# Side-chain swaps in a nanobody against a Nocardia DUF6968 protein

The target is a DUF6968 domain-containing protein from Nocardia, possibly represented here by a single domain.

Target sequence: MTEPLIDFKRDVGPFGDPVATRELTSEVHGGPVIVAVGKPRPHPSLERTWFCPWRIEGIEDQPISGSPGVGIDGWQALDAAMEIAGAALQGSGHPVNFHGGPPGIRGMSSD

Starting nanobody sequence: QVQLQESGGGLVQPGGSLRLSCAASGTTIRGKNMGWYRQAPGKERELVASILPGGFLVYAESVEGRFTISRDNVKNTLYLQMNSLKPEDTAMYYCRDANSNSWGQGTQVTVSS

Backbone model:
Amino acid sequence: MTEPLIDFKRDVGPFGDPVATRELTSEVHGGPVIVAVGKPRPHPSLERTWFCPWRIEGIEDQPISGSPGVGIDGWQALDAAMEIAGAALQGSGHPVNFHGGPPGIRGMSSD
Amino acid sequence: QVQLQESGGGLVQPGGSLRLSCAASGTTIRGKNMGWYRQAPGKERELVASILPGGFLVYAESVEGRFTISRDNVKNTLYLQMNSLKPEDTAMYYCRDANSNSWGQGTQVTVSS
Repeated sequence: MTEPLIDFKRDVGPFGDPVATRELTSEVHGGPVIVAVGKPRPHPSLERTWFCPWRIEGIEDQPISGSPGVGIDGWQALDAAMEIAGAALQGSGHPVNFHGGPPGIRGMSSD
Repeated sequence: QVQLQESGGGLVQPGGSLRLSCAASGTTIRGKNMGWYRQAPGKERELVASILPGGFLVYAESVEGRFTISRDNVKNTLYLQMNSLKPEDTAMYYCRDANSNSWGQGTQVTVSS
């Protein structure tokens, strides 16, 4: 019937403070693009489920976020969040570099 | 040939709700990067929400928690549920297939007291 959509964000709240960031350079406007992940946390209602939020600034007029990384623990959730953030950056079509080279962001493969 | 047709816009009071639809033909929306964008008069078009391949959702910060993007792959239709509407949400709303860079003609949303 319909493809399941993955969105735990409705249940788990806002991004919070970043745990890690990577600052990239936009090849469109020359300024910063900030890719960030937040603190992995247990899902408020699901057993053995952790989430990790992500956020990107500098590729749209506003910051963007979305489906968090999900895992059985904080490690796995963080790993998933980095992958999703990379997919969102790649999906935006906004060209970026890291000190003139490849962005080095998970989920930004040439697949 | 990809064709996208938006509907569901209208005039609504602040705090109200609307549901936008985008019927697609000439493509299947399953697994594609599909999204909603908006443009207010005199402003640039901006991302509102999108669905990435794999089903992951992306939202602009100003609509997060208020808007919900979804799709029905059987009806080949993309949706945007808009709750808690504000005057700042007033714009022409466009459906986009990012894979083909195709756009619909837009549907007007006006939030006014």

Nanobody numbering is sequential along the chain. The site on the target combines a loop from Glu60 to Ser67, strand residues Trp54 and Arg55, and helical residues including Ile84, Ala87 and Ala88. The starting binder meets it mainly with CDR2 and the adjoining framework. All structures and binding effects below are computed, not observed.

Trial 1. Modeling suggests that p.Leu52Tyr, in CDR2, costs much of the binder's affinity. Leu52 rests on target Ala87 and Ala88, whereas the variant yields no reliable pose. Alanines let a partner come close to the helix, probably too close for a large ring.

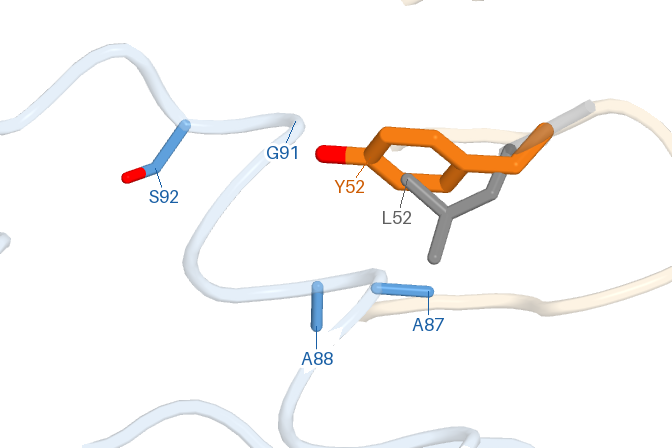
The p.Leu52Tyr swap overlaid on the earlier pose near target Ala87 and Ala88, with the old side chain gray, the new one orange and target residues blue. In every panel, a dashed line is a polar contact in that particular model; the description keeps to bonds found in a majority of the models.

Trial 2. The predicted verdict on p.Phe56Ile, also in CDR2, is greatly reduced binding. Phe56 lies against target Ser67 and Ile84, while isoleucine only grazes these and Ala87. The pose shifts and binder Leu52 loses Ala87, suggesting that the smaller side chain cannot fill the space.

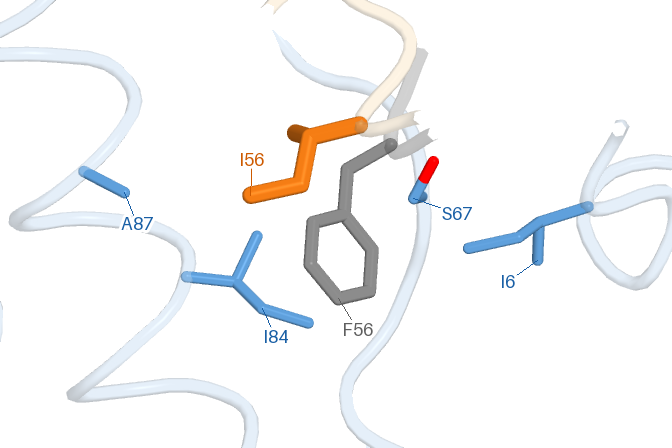
The p.Phe56Ile swap with target Ser67, Ile84 and Ala87.

Trial 3. With p.Leu52Pro, computed binding is sharply diminished. No dependable complex emerges. Proline lacks leucine's reach toward target Ala87 and Ala88 and may also distort the CDR2 backbone.

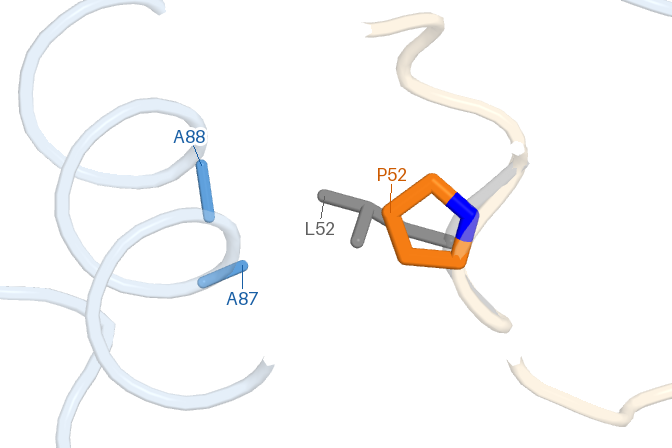
The p.Leu52Pro swap overlaid on the earlier pose beside target Ala87 and Ala88.

Trial 4. The CDR2 variant p.Tyr59Phe is predicted to be an improved binder. Both residues make the same backbone hydrogen bond with target Ser65, so the contacts do not explain the gain from removing the hydroxyl. The swap is carried forward in the best design so far.

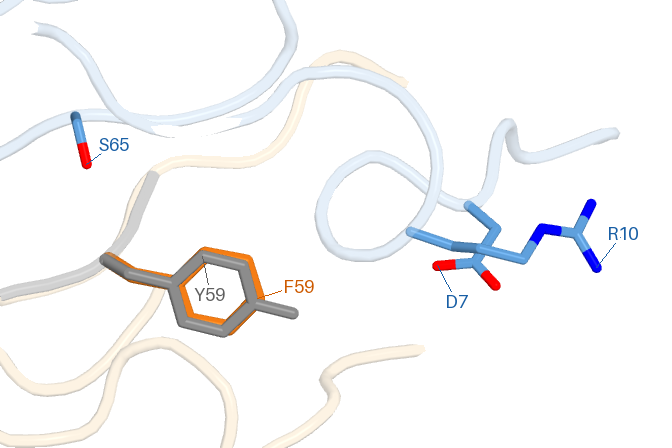
The p.Tyr59Phe swap with target Asp7, Arg10 and Ser65.

Trial 5. With p.Val58Asn, in CDR2, affinity is expected to fall steeply. Val58 nestles against target Trp54 and Ile64, while the variant has no trustworthy pose. Burying a polar amide against these nonpolar side chains is probably costly.

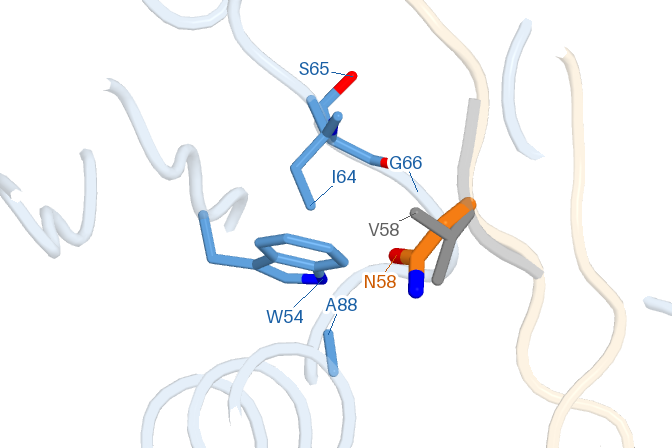
The p.Val58Asn swap overlaid on the earlier pose near target Trp54 and Ile64.

Trial 6. Against the best design so far, the CDR2 swap p.Leu57Phe is computed to be about equivalent, and is not kept. Both residues hydrogen-bond to target Ser67 through their backbone, which may explain the tolerance. Binder Glu64 loses its packing and salt bridge with target Lys9 at no evident net cost.

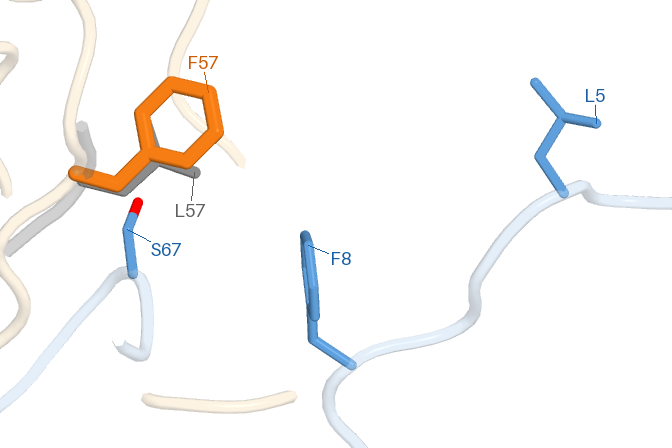
The p.Leu57Phe swap with target Leu5, Phe8 and Ser67.

Trial 7. Modeling suggests a large loss of affinity upon p.Leu57Gln. Glutamine could in principle make the same backbone bonds to target Ser67, yet no convincing pose forms. The side chain therefore seems to matter too, perhaps because target Leu5 and Phe8 make its surroundings nonpolar.

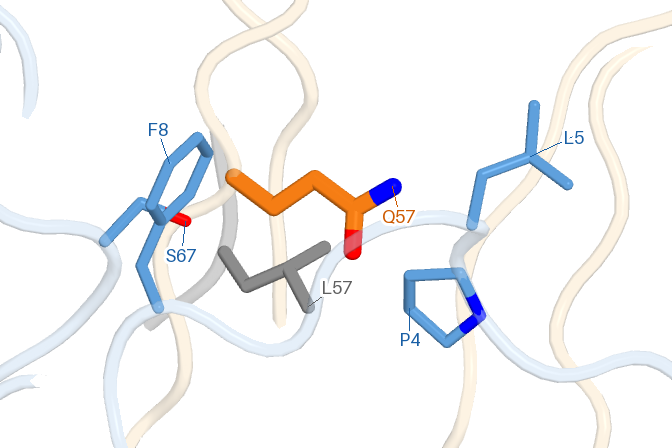
The p.Leu57Gln swap with target Pro4, Leu5, Phe8 and Ser67.

Trial 8. The modeled verdict on p.Gly55Tyr, in CDR2, is much weaker binding. Gly55 only brushes target Glu3, Leu5 and Ser67, whereas tyrosine packs against Leu5. The added contact does not account for the loss; the ring may crowd or strain this turn.

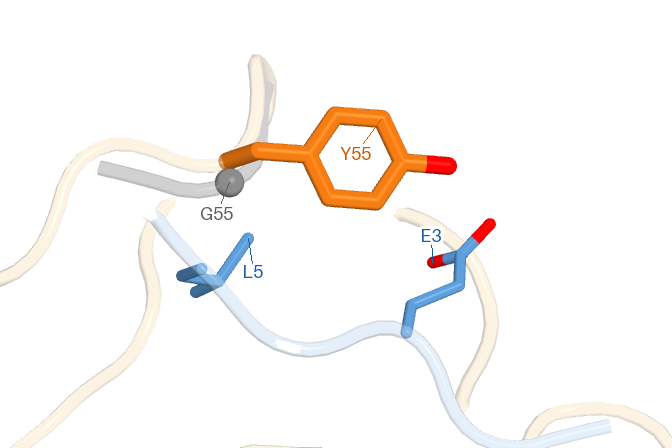
The p.Gly55Tyr swap with target Glu3 and Leu5.

Trial 9. With p.Leu57Ile, predicted binding is diminished. The bonds to target Ser67 persist, isoleucine reaches target Phe8, and binder Phe59 gains packing on target Ser65 and Gly66. Binder Glu64 loses target Lys9, but that also happens in trial 6 without harm. Branching next to the backbone may be the problem.

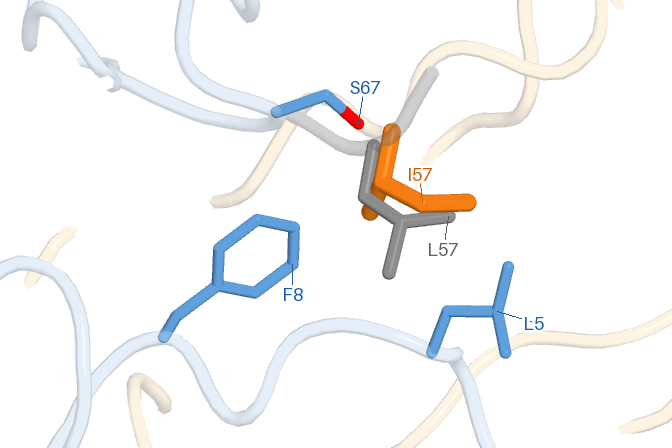
The p.Leu57Ile swap with target Leu5, Phe8 and Ser67.

Trial 10. The CDR2 variant p.Gly54Leu is modeled as a roughly equivalent binder and is set aside. Gly54 skims target Glu3, and leucine finds no lasting partner. Binder Arg71, Asp72 and Val74 gain contacts with target Glu3, Thr2 and Met1, respectively, but this chain end may be too mobile to anchor the binder.

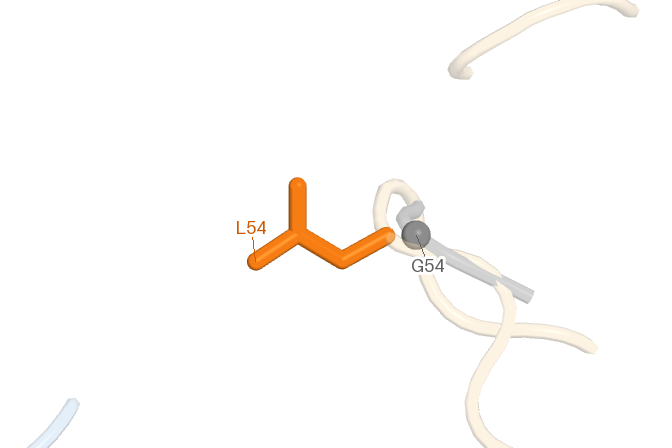
The p.Gly54Leu swap, with no target residue near enough to draw.

Trial 11. With p.Phe56Trp, affinity is expected to increase. Tryptophan keeps phenylalanine's packing on target Ser67 and Ile84 and extends it to Glu83 and Ala87. Covering more of the helix plausibly outweighs the loss of packing between binder Glu64 and target Lys9. Trp56 joins Phe59 in the best design so far.

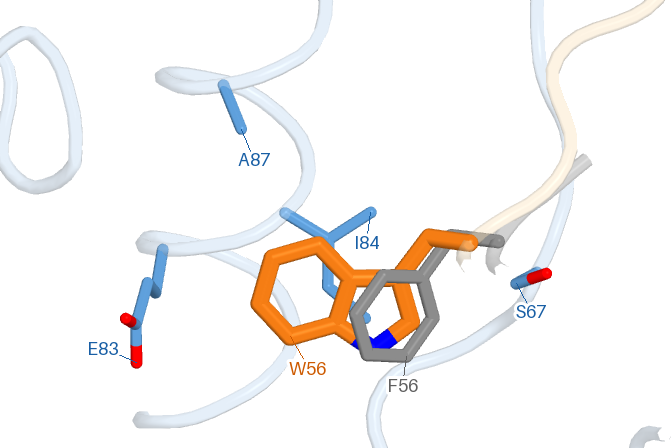
The p.Phe56Trp swap with target Ser67, Glu83, Ile84 and Ala87.

Trial 12. Relative to this updated design, p.Leu52Phe is computed to be far worse. Leucine's fit on target Ala87 and Ala88 gives way to an uncertain pose. Since phenylalanine fares like tyrosine, the ring rather than the hydroxyl is the likely obstacle.

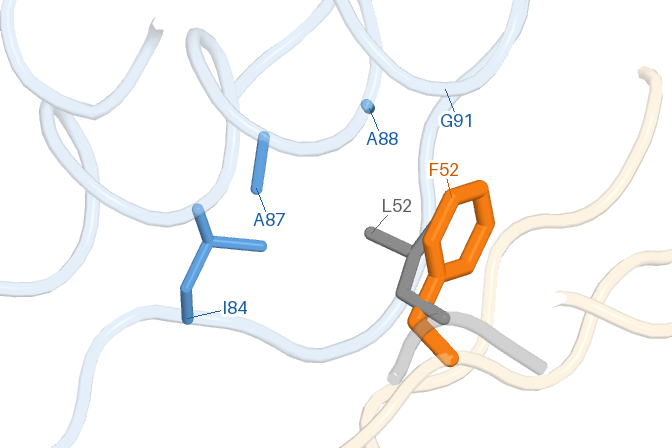
The p.Leu52Phe swap overlaid on the earlier pose near target Ile84, Ala87 and Ala88.

Trial 13. Modeling suggests that the binder loses much of its affinity upon p.Trp56Lys. The broad contact with target Ser67, Glu83, Ile84 and Ala87 is replaced by no credible pose. Although Glu83 offers an opposite charge, a thin, charged chain seems a poor substitute for a flat ring.

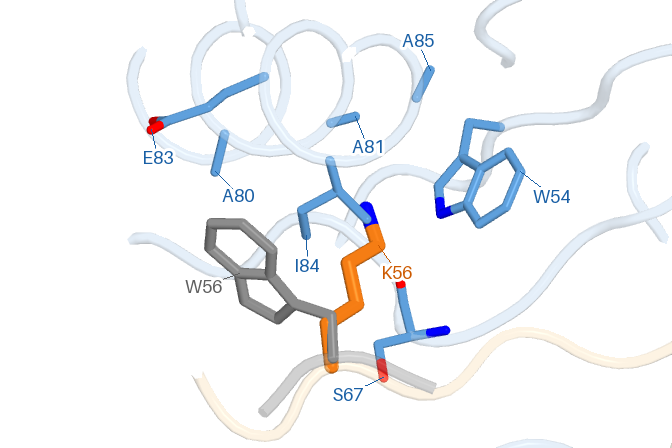
The p.Trp56Lys swap overlaid on the earlier pose near target Ser67, Glu83 and Ile84.

Trial 14. The computed verdict on p.Gly55Asn is essentially unchanged binding, and glycine stays. Gly55 now has no persistent target contact. Asparagine lightly touches target Ser67, and binder Leu57 gains packing on target Phe8. Asparagine readily adopts glycine-like turn conformations, which may be why it is tolerated where tyrosine is not.

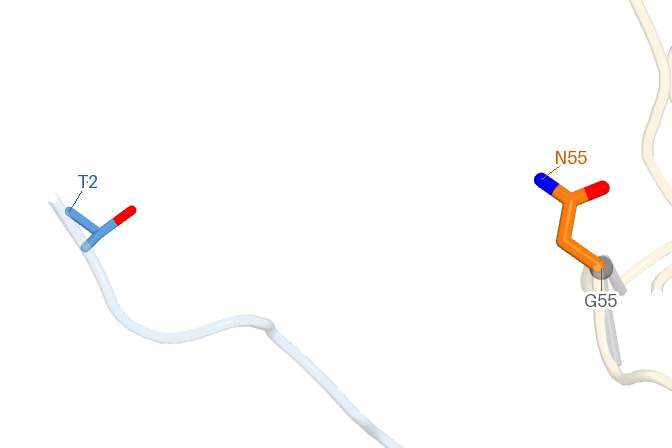
The p.Gly55Asn swap with target Thr2.

Trial 15. With p.Leu57Met, predicted binding is preserved, and leucine is retained. Methionine keeps the bonds to target Ser67 and adds packing on target Phe8 without clear benefit. Like leucine and phenylalanine, it is nonpolar and unbranched at its first carbon, which may be what this position requires.

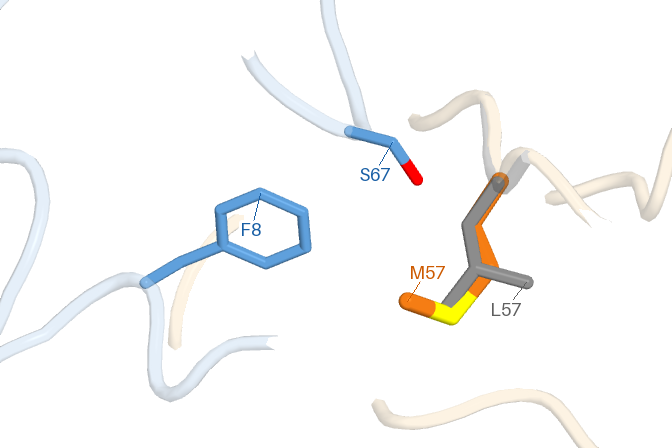
The p.Leu57Met swap with target Phe8 and Ser67.

Trial 16. The p.Leu52Val variant is predicted to be an impaired binder. Valine holds target Ala87 but loses Ala88, which binder Val58 now contacts. The penalty is milder than with a ring or proline, consistent with a side chain that fits but is too short.

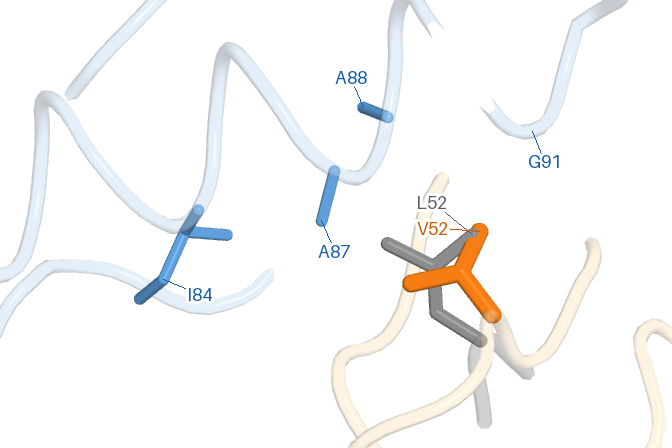
The p.Leu52Val swap with target Ile84, Ala87 and Ala88.

Trial 17. With p.Phe59Met, affinity is expected to decrease. The backbone bond to target Ser65 remains, methionine packs on target Phe8, and binder Ala60 gains target Gln62. These additions leave the loss unexplained, though a rigid ring may support the binder's strand better.

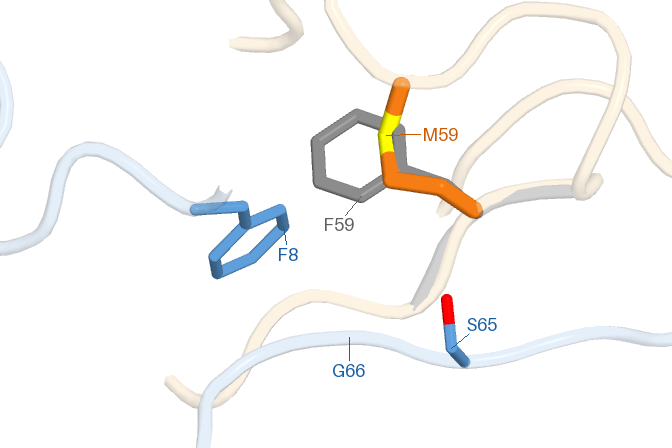
The p.Phe59Met swap with target Phe8, Ser65 and Gly66.

Trial 18. Against the best design so far, p.Trp56Met is computed to be worse. Methionine retains target Ser67 and Ile84 but gives up Glu83 and Ala87, supporting the view that coverage of the helix matters here.

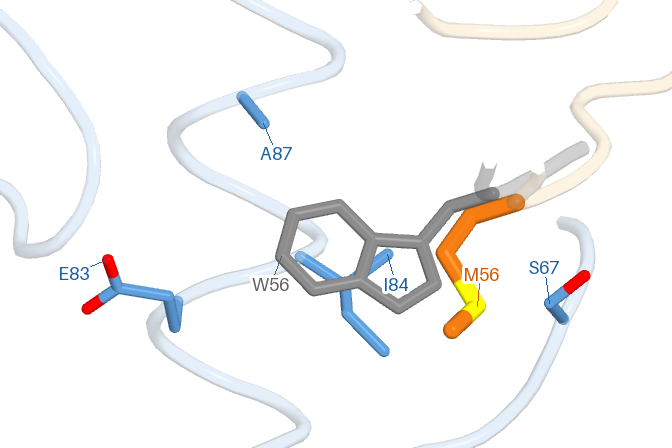
The p.Trp56Met swap with target Ser67, Glu83, Ile84 and Ala87.

Trial 19. Modeling suggests that the binder gains affinity upon p.Ala98Arg, in CDR3. Ala98 has no stable target contact, whereas arginine forms a salt bridge with target Glu60 and a hydrogen bond to the backbone of target Gly91. Its length and charge appear to let it link the acidic loop to the helix. Binder Leu47 loses a backbone hydrogen bond to target Glu60, while binder Glu46 and Ala60 gain packing on target Asp61 and Gln62, respectively. The swap is kept.

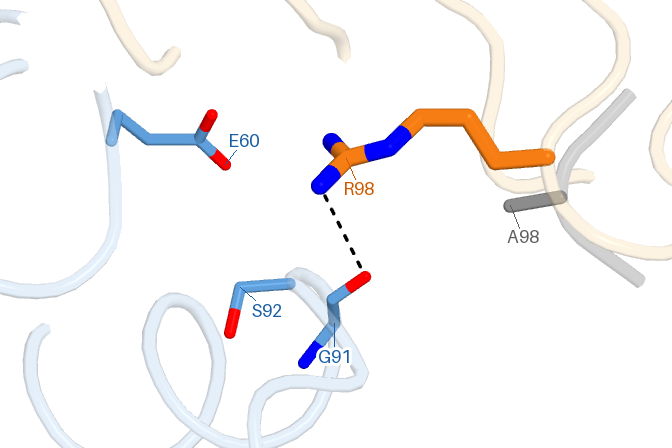
The p.Ala98Arg swap with target Glu60, Gly91 and Ser92.

The best design overall carries p.Tyr59Phe, p.Phe56Trp and p.Ala98Arg. It is predicted to bind far better than the starting nanobody, and its interface is modeled with confidence.

Final sequence: QVQLQESGGGLVQPGGSLRLSCAASGTTIRGKNMGWYRQAPGKERELVASILPGGWLVFAESVEGRFTISRDNVKNTLYLQMNSLKPEDTAMYYCRDRNSNSWGQGTQVTVSS

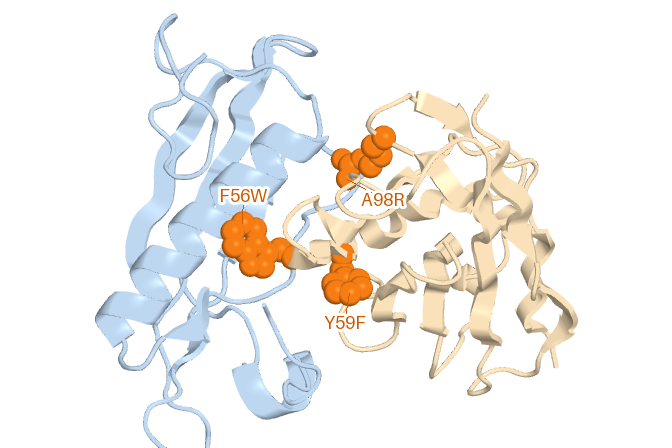
The whole final complex, with the target pale blue, the binder pale orange and the changed side chains as orange spheres.

For this target, the predictions favor a binder that pairs its backbone with the loop and covers the neighboring nonpolar surface. Binder residues 57, 59 and 61 bond to the backbone of target Ser67, Ser65 and Pro63. Binder position 57 suits leucine, methionine or phenylalanine, and 59 does best with phenylalanine. The packing calls for leucine at 52 against target Ala87 and Ala88, tryptophan at 56 across target Ile84 and its neighbors, and a nonpolar valine at 58 against target Trp54 and Ile64. Arginine at 98 is favored opposite target Glu60, alongside the untested salt bridge from binder Glu61 to target Arg55.

The predictions disfavor aromatic rings, proline or a shorter chain at binder position 52, tyrosine at 55, smaller or charged residues at 56, glutamine or isoleucine at 57, asparagine at 58 and methionine at 59. Extra contacts with target Phe8 or the target's first few residues bring no predicted gain in these trials.